# Fitting a minibinder to a bacterial single-stranded DNA-binding protein

An exposed tryptophan stands out on the strands of this binding site, with lysines and arginines nearby. It belongs to our target, a bacterial single-stranded DNA-binding protein.

Target sequence: MAINRVTIMGNLTRDAELRKKGDATSVLTFGLAINEKKKDSETGEYVDAPVFVDCALFGARAEALAPYLTKGKKVSVDGRLRYHSWMKNDEKRHALSVLVTDIEFADSKGAGKDTVSAQGQSTEPETYDADIPF

The starting binder, 72 residues long: SAELRKREIVESLREYGYEVEINEYGDAYFPEHDEANILIRMIMGYVDDNEDVSRKTALAFAEIIVDFIKEQ

Backbone model:
Amino acid sequence: MAINRVTIMGNLTRDAELRKKGDATSVLTFGLAINEKKKDSETGEYVDAPVFVDCALFGARAEALAPYLTKGKKVSVDGRLRYHSWMKNDEKRHALSVLVTDIEFADSKGAGKDTVSAQGQSTEPETYDADIPF
Amino acid sequence: SAELRKREIVESLREYGYEVEINEYGDAYFPEHDEANILIRMIMGYVDDNEDVSRKTALAFAEIIVDFIKEQ
């Protein structure tokens, strides 16, 4: 019943890594850099302050998308936050990451004429560039 | 059950020779392999969300984690 949803957009920091053993469920991991800026309090200038997010996608969609999820690709991701905590040398460490539920490419599709899908009111026809595997 | 599969993953990692601890929330982690702590937690979260994960898949997940650690 609780609401746990994240929608983010960013560029892959490295090529996504697909891992699979036999016919078991595949795991695709990748990092995103969300391009943010912040104002430097001493200079008044805006400097890059990217937010880095670790993501994982499982299953047939992970297999289908892996060849296209290369360093620098811009994607939008919907998913759920996952919290981790652990101990290292008696220090508590923690992190948040995203378990991906939906992912779409964002950078090359909007050149010129494809602005309708960016409004989120698109009909979402499943026959676009998406393949059946997801 | 998801709890059984998560236990099997931990046991397999220990059989590979890795130290695996349990935090205050019951989640497994590596005290000596920080690089893998996000991966194991993502995998365990998937197992929690998918109660039909088989024993074979759980053991494959352990191997994926081991391979990841060795690649670092």

All structures and effects on binding here come from computation, not experiment. Each candidate is made from the running best and compared with it.

## 1. T57D

Binder Thr57, in helix 3, only grazes target Ala24 and Thr25. With aspartate, predicted binding is improved, and this candidate becomes the running best. Asp57 hydrogen-bonds to both the backbone and side chain of Thr25, so its carboxylate probably anchors the helix to this target loop.

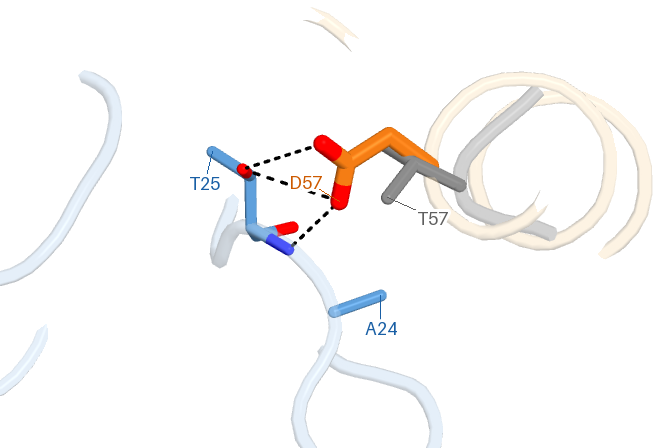
T57D, with the old side chain gray, the new one orange, and target Ala24 and Thr25 blue. The close-ups each come from a single predicted structure, whose polar contacts are dashed; the discussion ignores those that don't recur across predictions.

## 2. D27E

In the binder's second strand, Asp27 brushes target His84. Lengthening it leaves predicted binding essentially unchanged, and the running best stands. Glu27 finds no lasting partner, so little seems to be gained or lost.

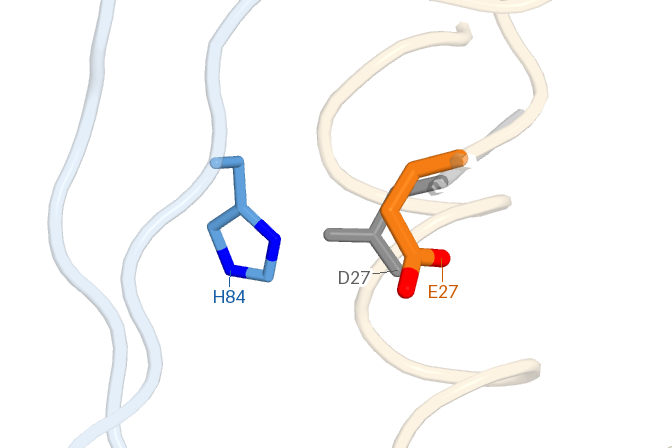
D27E beside target His84.

## 3. I43Y and D57H

Binder Ile43, in helix 2, rests on target Phe58, while Asp57 bonds to target Thr25. Replacing both brings a large predicted loss. Tyr43 reaches target Val27, Phe58 and the Thr25 backbone, and His57 turns to target Asp23 and Ala24. The lost aspartate bonds, the tyrosine's bulk, or both may be responsible.

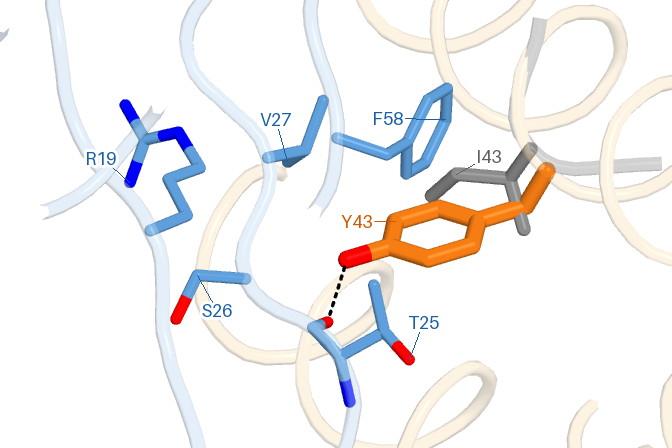
I43Y with target Thr25, Val27 and Phe58.

## 4. I43E

Binder Ile43, against target Phe58, now changes alone. The modelled interaction is about as strong as before, and isoleucine stays. Glu43 still lies against the ring, suggesting that its methylene groups supply enough nonpolar contact.

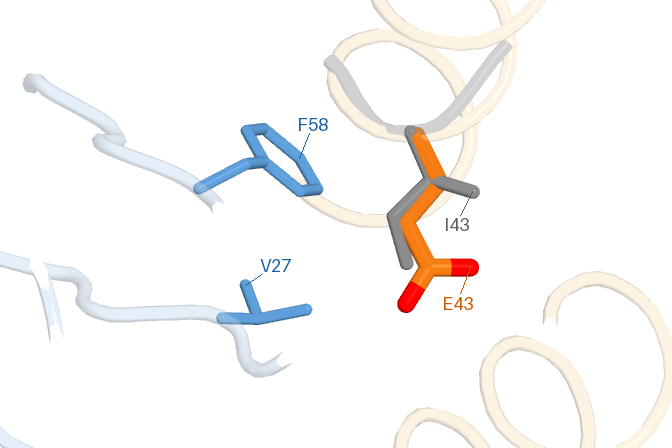
I43E near target Val27 and Phe58.

## 5. E24D

From a binder loop, Glu24 forms a salt bridge with target Lys92. Shortening it yields no clear predicted gain or loss and is not kept. Asp24 has no persistent contact, so the bridge appears dispensable, as solvent-exposed ion pairs often are.

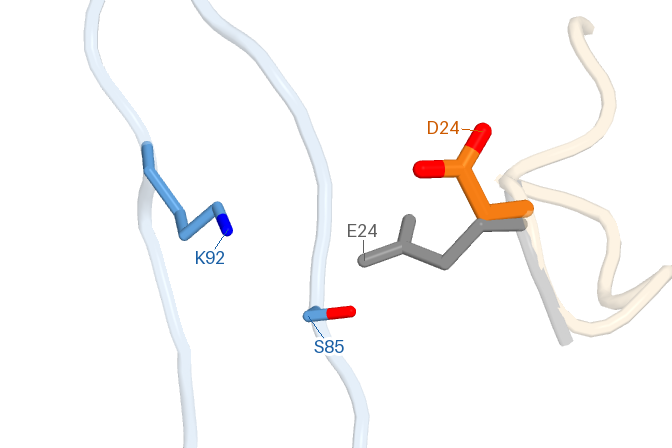
E24D with target Ser85 and Lys92.

## 6. D57G

This substitution removes the binder side chain that hydrogen-bonds to target Thr25. Predicted binding is reduced. Gly57 merely skims target Asp23 and Ala24. The missing bonds are a likely cause, and glycine may also loosen the helix.

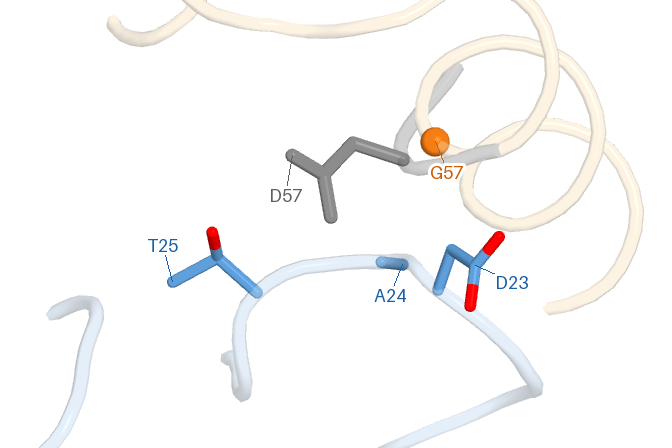
D57G beside target Asp23, Ala24 and Thr25.

## 7. I64W and F68W

In binder helix 3, Ile64 lies against target Arg19 and Lys21, and Phe68 against Arg19. With tryptophan at both positions, the modelled interaction gets much weaker. Both rings still meet Arg19, and Trp64 trades Lys21 for target Val27. They may be too bulky, though the contacts alone do not explain so large an effect.

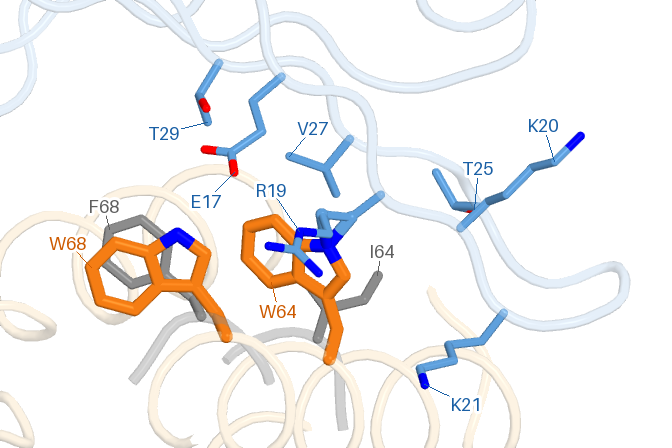
I64W and F68W with target Arg19, Lys21 and Val27.

## 8. D67E

Binder Asp67 pairs with the charge of target Lys21. Predicted binding is effectively unchanged by glutamate, so aspartate remains. Glu67 keeps the salt bridge and adds some packing against the lysine, whose flexibility probably accommodates either acid.

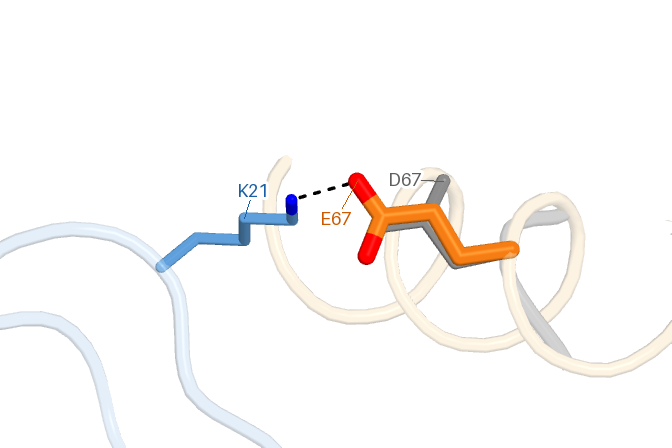
D67E beside target Lys21.

## 9. E24D and D57G

Two earlier substitutions are combined, at binder Glu24, which pairs with target Lys92, and Asp57, which bonds to target Thr25. The result is a predicted loss. Both interactions disappear, and the single substitutions point to Gly57 as the cause.

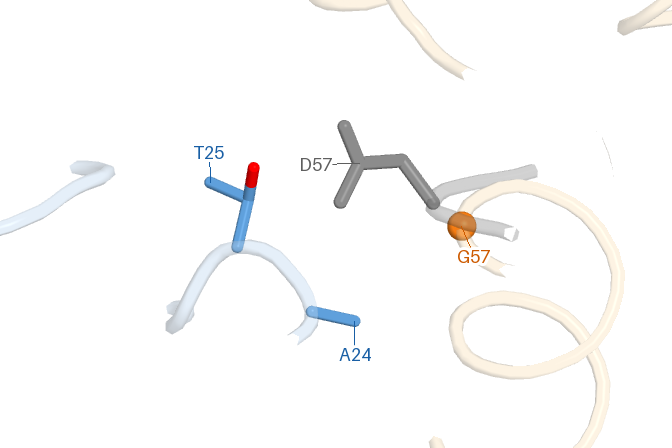
D57G with target Ala24 and Thr25.

## 10. D27E and A28P

Binder Asp27 lightly contacts target His84, to which the backbone of binder Ala28 hydrogen-bonds. The modelled interaction gets stronger, and both substitutions enter the running best. Glu27 and Pro28 keep the same contacts, while binder Asn23 gains a hydrogen bond to His84. Since D27E alone makes no difference, proline probably matters, perhaps by stiffening the backbone, although it may need Glu27 beside it.

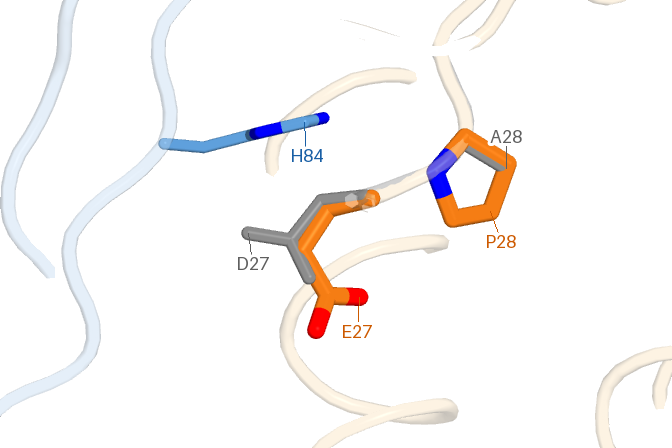
A28P and D27E next to target His84.

## 11. M42V and I64E

Binder Met42 spreads across target Ala56, Arg82, Ser97, Val98 and Leu99, while Ile64 leans on target Arg19. Predicted binding is sharply reduced in this candidate. Val42 reaches only Ala56, and Glu64 shifts to target Lys20 and Lys21, bonding to the latter's backbone. Lost nonpolar packing at either position could account for this.

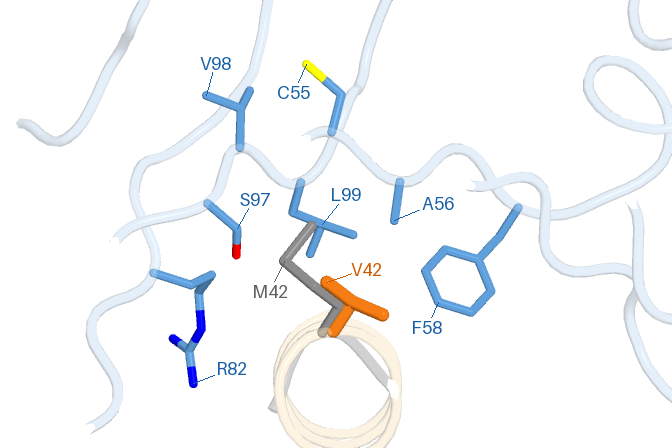
M42V with target Ala56, Arg82, Ser97, Val98 and Leu99.

## 12. R41F and D57T

Binder Arg41 bonds to the backbone of target Tyr83 and lies against His84 and the similarly charged Arg82. Binder Asp57 holds target Thr25. Changing both leaves predicted binding about the same, and neither is kept. Phe41 meets target His84 and Trp86, while Thr57 touches target Ala24 without the Thr25 bonds. Relief of charge repulsion may offset the lost anchor.

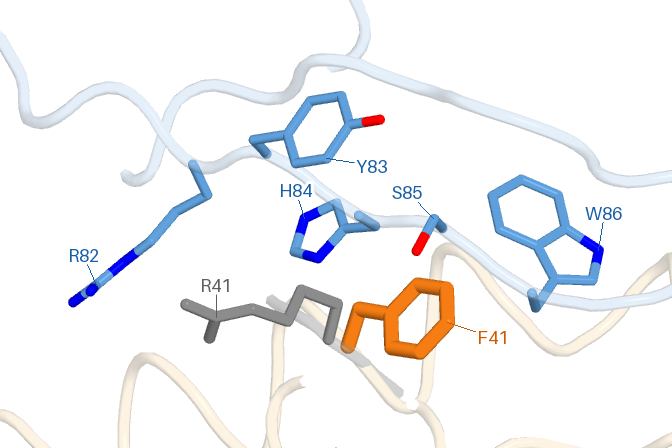
R41F with target Arg82, His84 and Trp86.

## 13. D57M and I64M

Methionine replaces binder Asp57, bonded to target Thr25, and Ile64, resting on target Arg19. The modelled interaction gets weaker. Met57 contacts target Asp23, and Met64 spreads over target Arg19, Lys20, Lys21 and Val27. Losing the Thr25 bonds could suffice as an explanation, leaving the effect of Met64 uncertain.

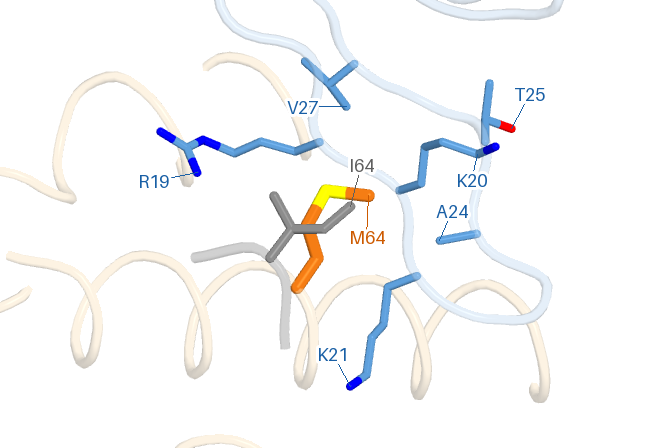
I64M among target Arg19, Lys20, Lys21 and Val27.

## 14. D34M and I38V

Binder Asp34 hydrogen-bonds to target Trp86, touches Lys88 and pairs with Arg93, while binder Ile38 sits on target Asp54 and Ala95. This candidate shows a predicted loss. Met34 lies against Trp86 and Lys88, and Val38 moves to target His84. Methionine cannot reproduce the carboxylate's polar bonds, a plausible but unisolated cause.

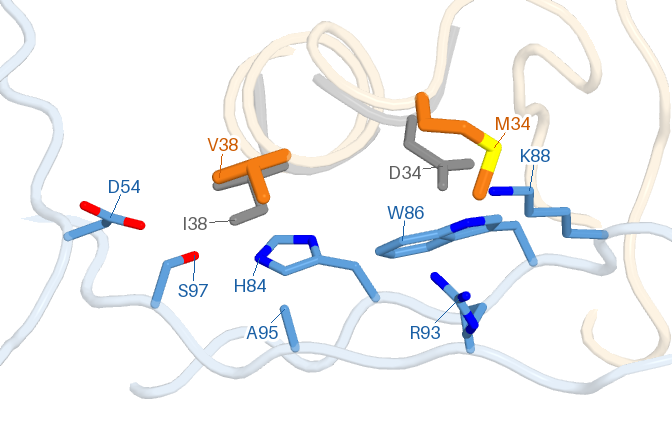
D34M and I38V with target Asp54, His84, Trp86, Lys88 and Arg93.

## 15. I38V and L39F

Binder Ile38 contacts target Asp54 and Ala95, and its neighbour Leu39 scarcely reaches target Val27 and Thr29. Predicted binding is roughly unchanged, so the running best stays. Val38 makes only glancing contacts, whereas Phe39 settles onto Val27 and Thr29. The effects may cancel, or both may be small, which would further implicate Met34 in the previous candidate.

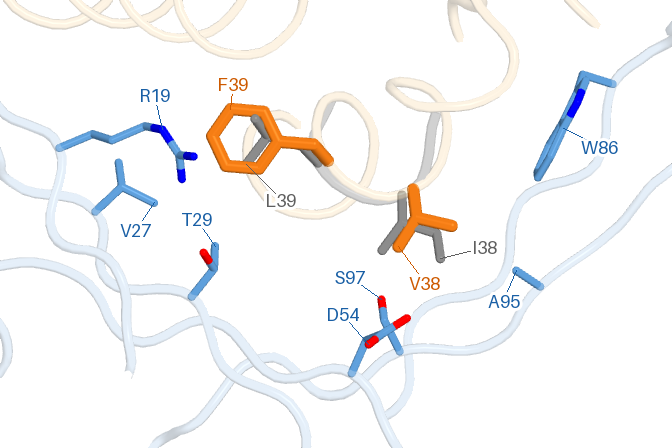
I38V and L39F with target Val27, Thr29, Asp54 and Ala95.

## 16. E63D

Binder Glu63 rests against target Lys21. The modelled interaction holds steady with the shorter acid, which is not carried forward. Asp63 keeps that contact, so length seems unimportant here.

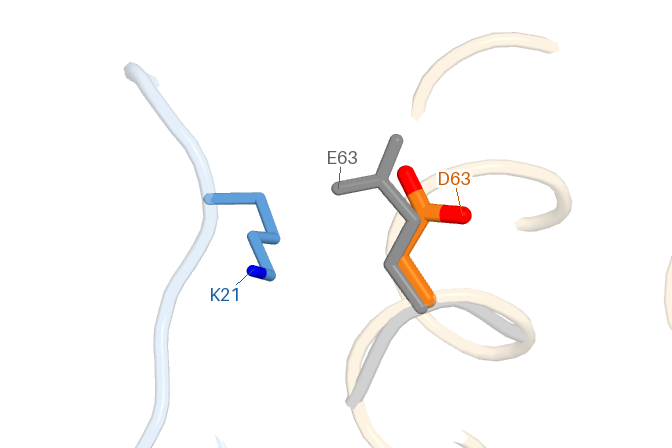
E63D beside target Lys21.

## 17. F61Y

The ring of binder Phe61 nestles among target Thr25, Val27 and Phe58. Adding a hydroxyl reduces predicted binding. Tyr61 loses Val27, and binder Asp57 loses its bond to the Thr25 backbone. The polar group probably fits poorly in this largely nonpolar patch and disturbs the adjacent anchor.

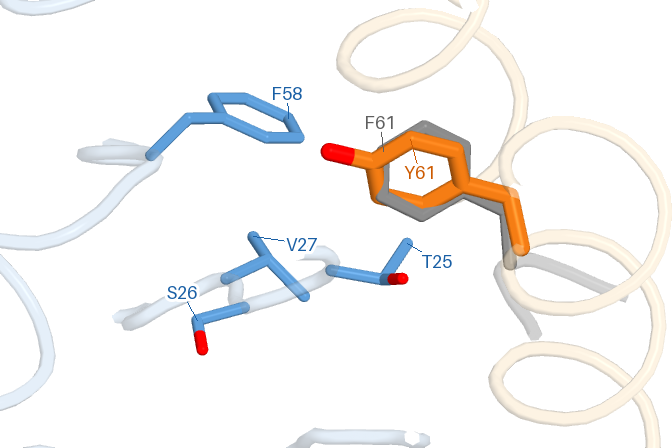
F61Y with target Thr25, Val27 and Phe58.

## 18. I64Q

Binder Ile64, lying on target Arg19, now changes by itself. The predicted loss is large. Yet Gln64 retains that packing and adds hydrogen bonds to the target backbone at Arg19 and Thr25. These may not repay the cost of stripping water from an amide. A compact nonpolar residue seems preferred, consistent with the candidates containing tryptophan, glutamate or methionine here.

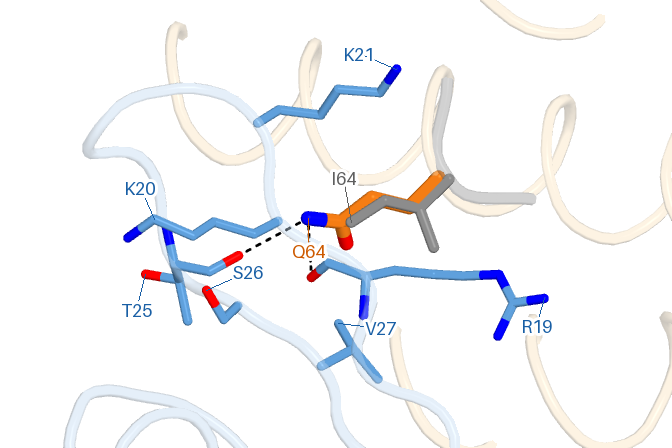
I64Q with target Arg19, Lys21 and Thr25.

## 19. R41G

Binder Arg41 touches target His84, bonds to the Tyr83 backbone and sits against positively charged Arg82. Removing its side chain brings a predicted gain and a new running best. The Gly41 backbone hydrogen-bonds to Arg82, while binder Glu24 and Tyr25 pick up target Ser85 and Tyr83, respectively. Less repulsion and crowding probably help. Phe41 also removes the charge, but D57T may mask any benefit in that candidate.

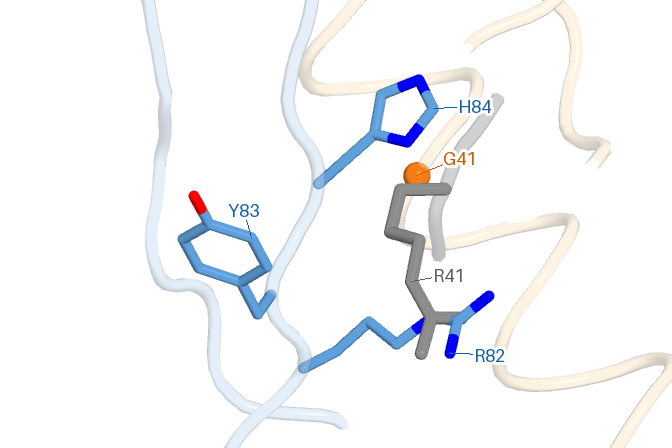
R41G with target Arg82, Tyr83 and His84.

## The resulting design

The best design overall is candidate 19, carrying D27E, A28P, R41G and T57D. Its predicted binding is greatly improved over the start, and its interface is modelled with confidence.

Final sequence: SAELRKREIVESLREYGYEVEINEYGEPYFPEHDEANILIGMIMGYVDDNEDVSRKDALAFAEIIVDFIKEQ

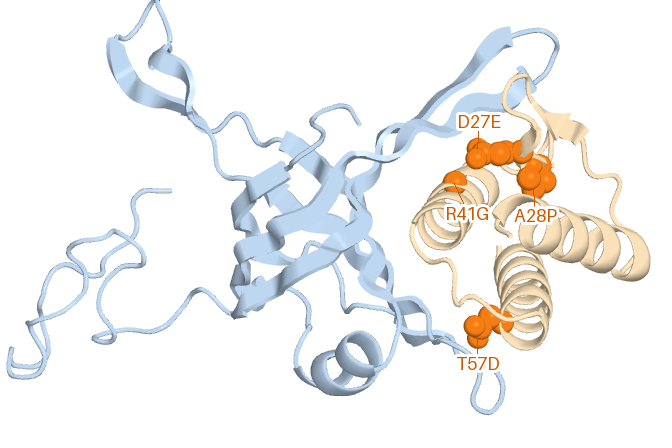
The final complex, with the target pale blue, the binder pale orange, and side chains that differ from the start as orange spheres.

## What this target wants from a binder

Along binder helix 3, the predictions favor aspartate at 57 to bond with target Thr25, phenylalanine at 61 against target Val27 and Phe58, and compact, nonpolar isoleucine at 64 beside target Arg19. Near target Arg82 and His84, they favor binder Gly41 over arginine, and Pro28 together with Glu27.

Paired substitutions suggest, less firmly, keeping an acid at binder position 34 for target Trp86 and Arg93, and a long nonpolar side chain at 42 to reach across the target's strands. Acid length matters little on its own at binder positions 24, 27, 63 and 67.

The predictions argue against a positive charge at binder position 41, losing the carboxylate at 57, a hydroxyl on the ring at 61, a polar residue at 64, and tryptophans together at 64 and 68. New hydrogen bonds need not bring a predicted gain when they come at the price of a well-fitting nonpolar side chain.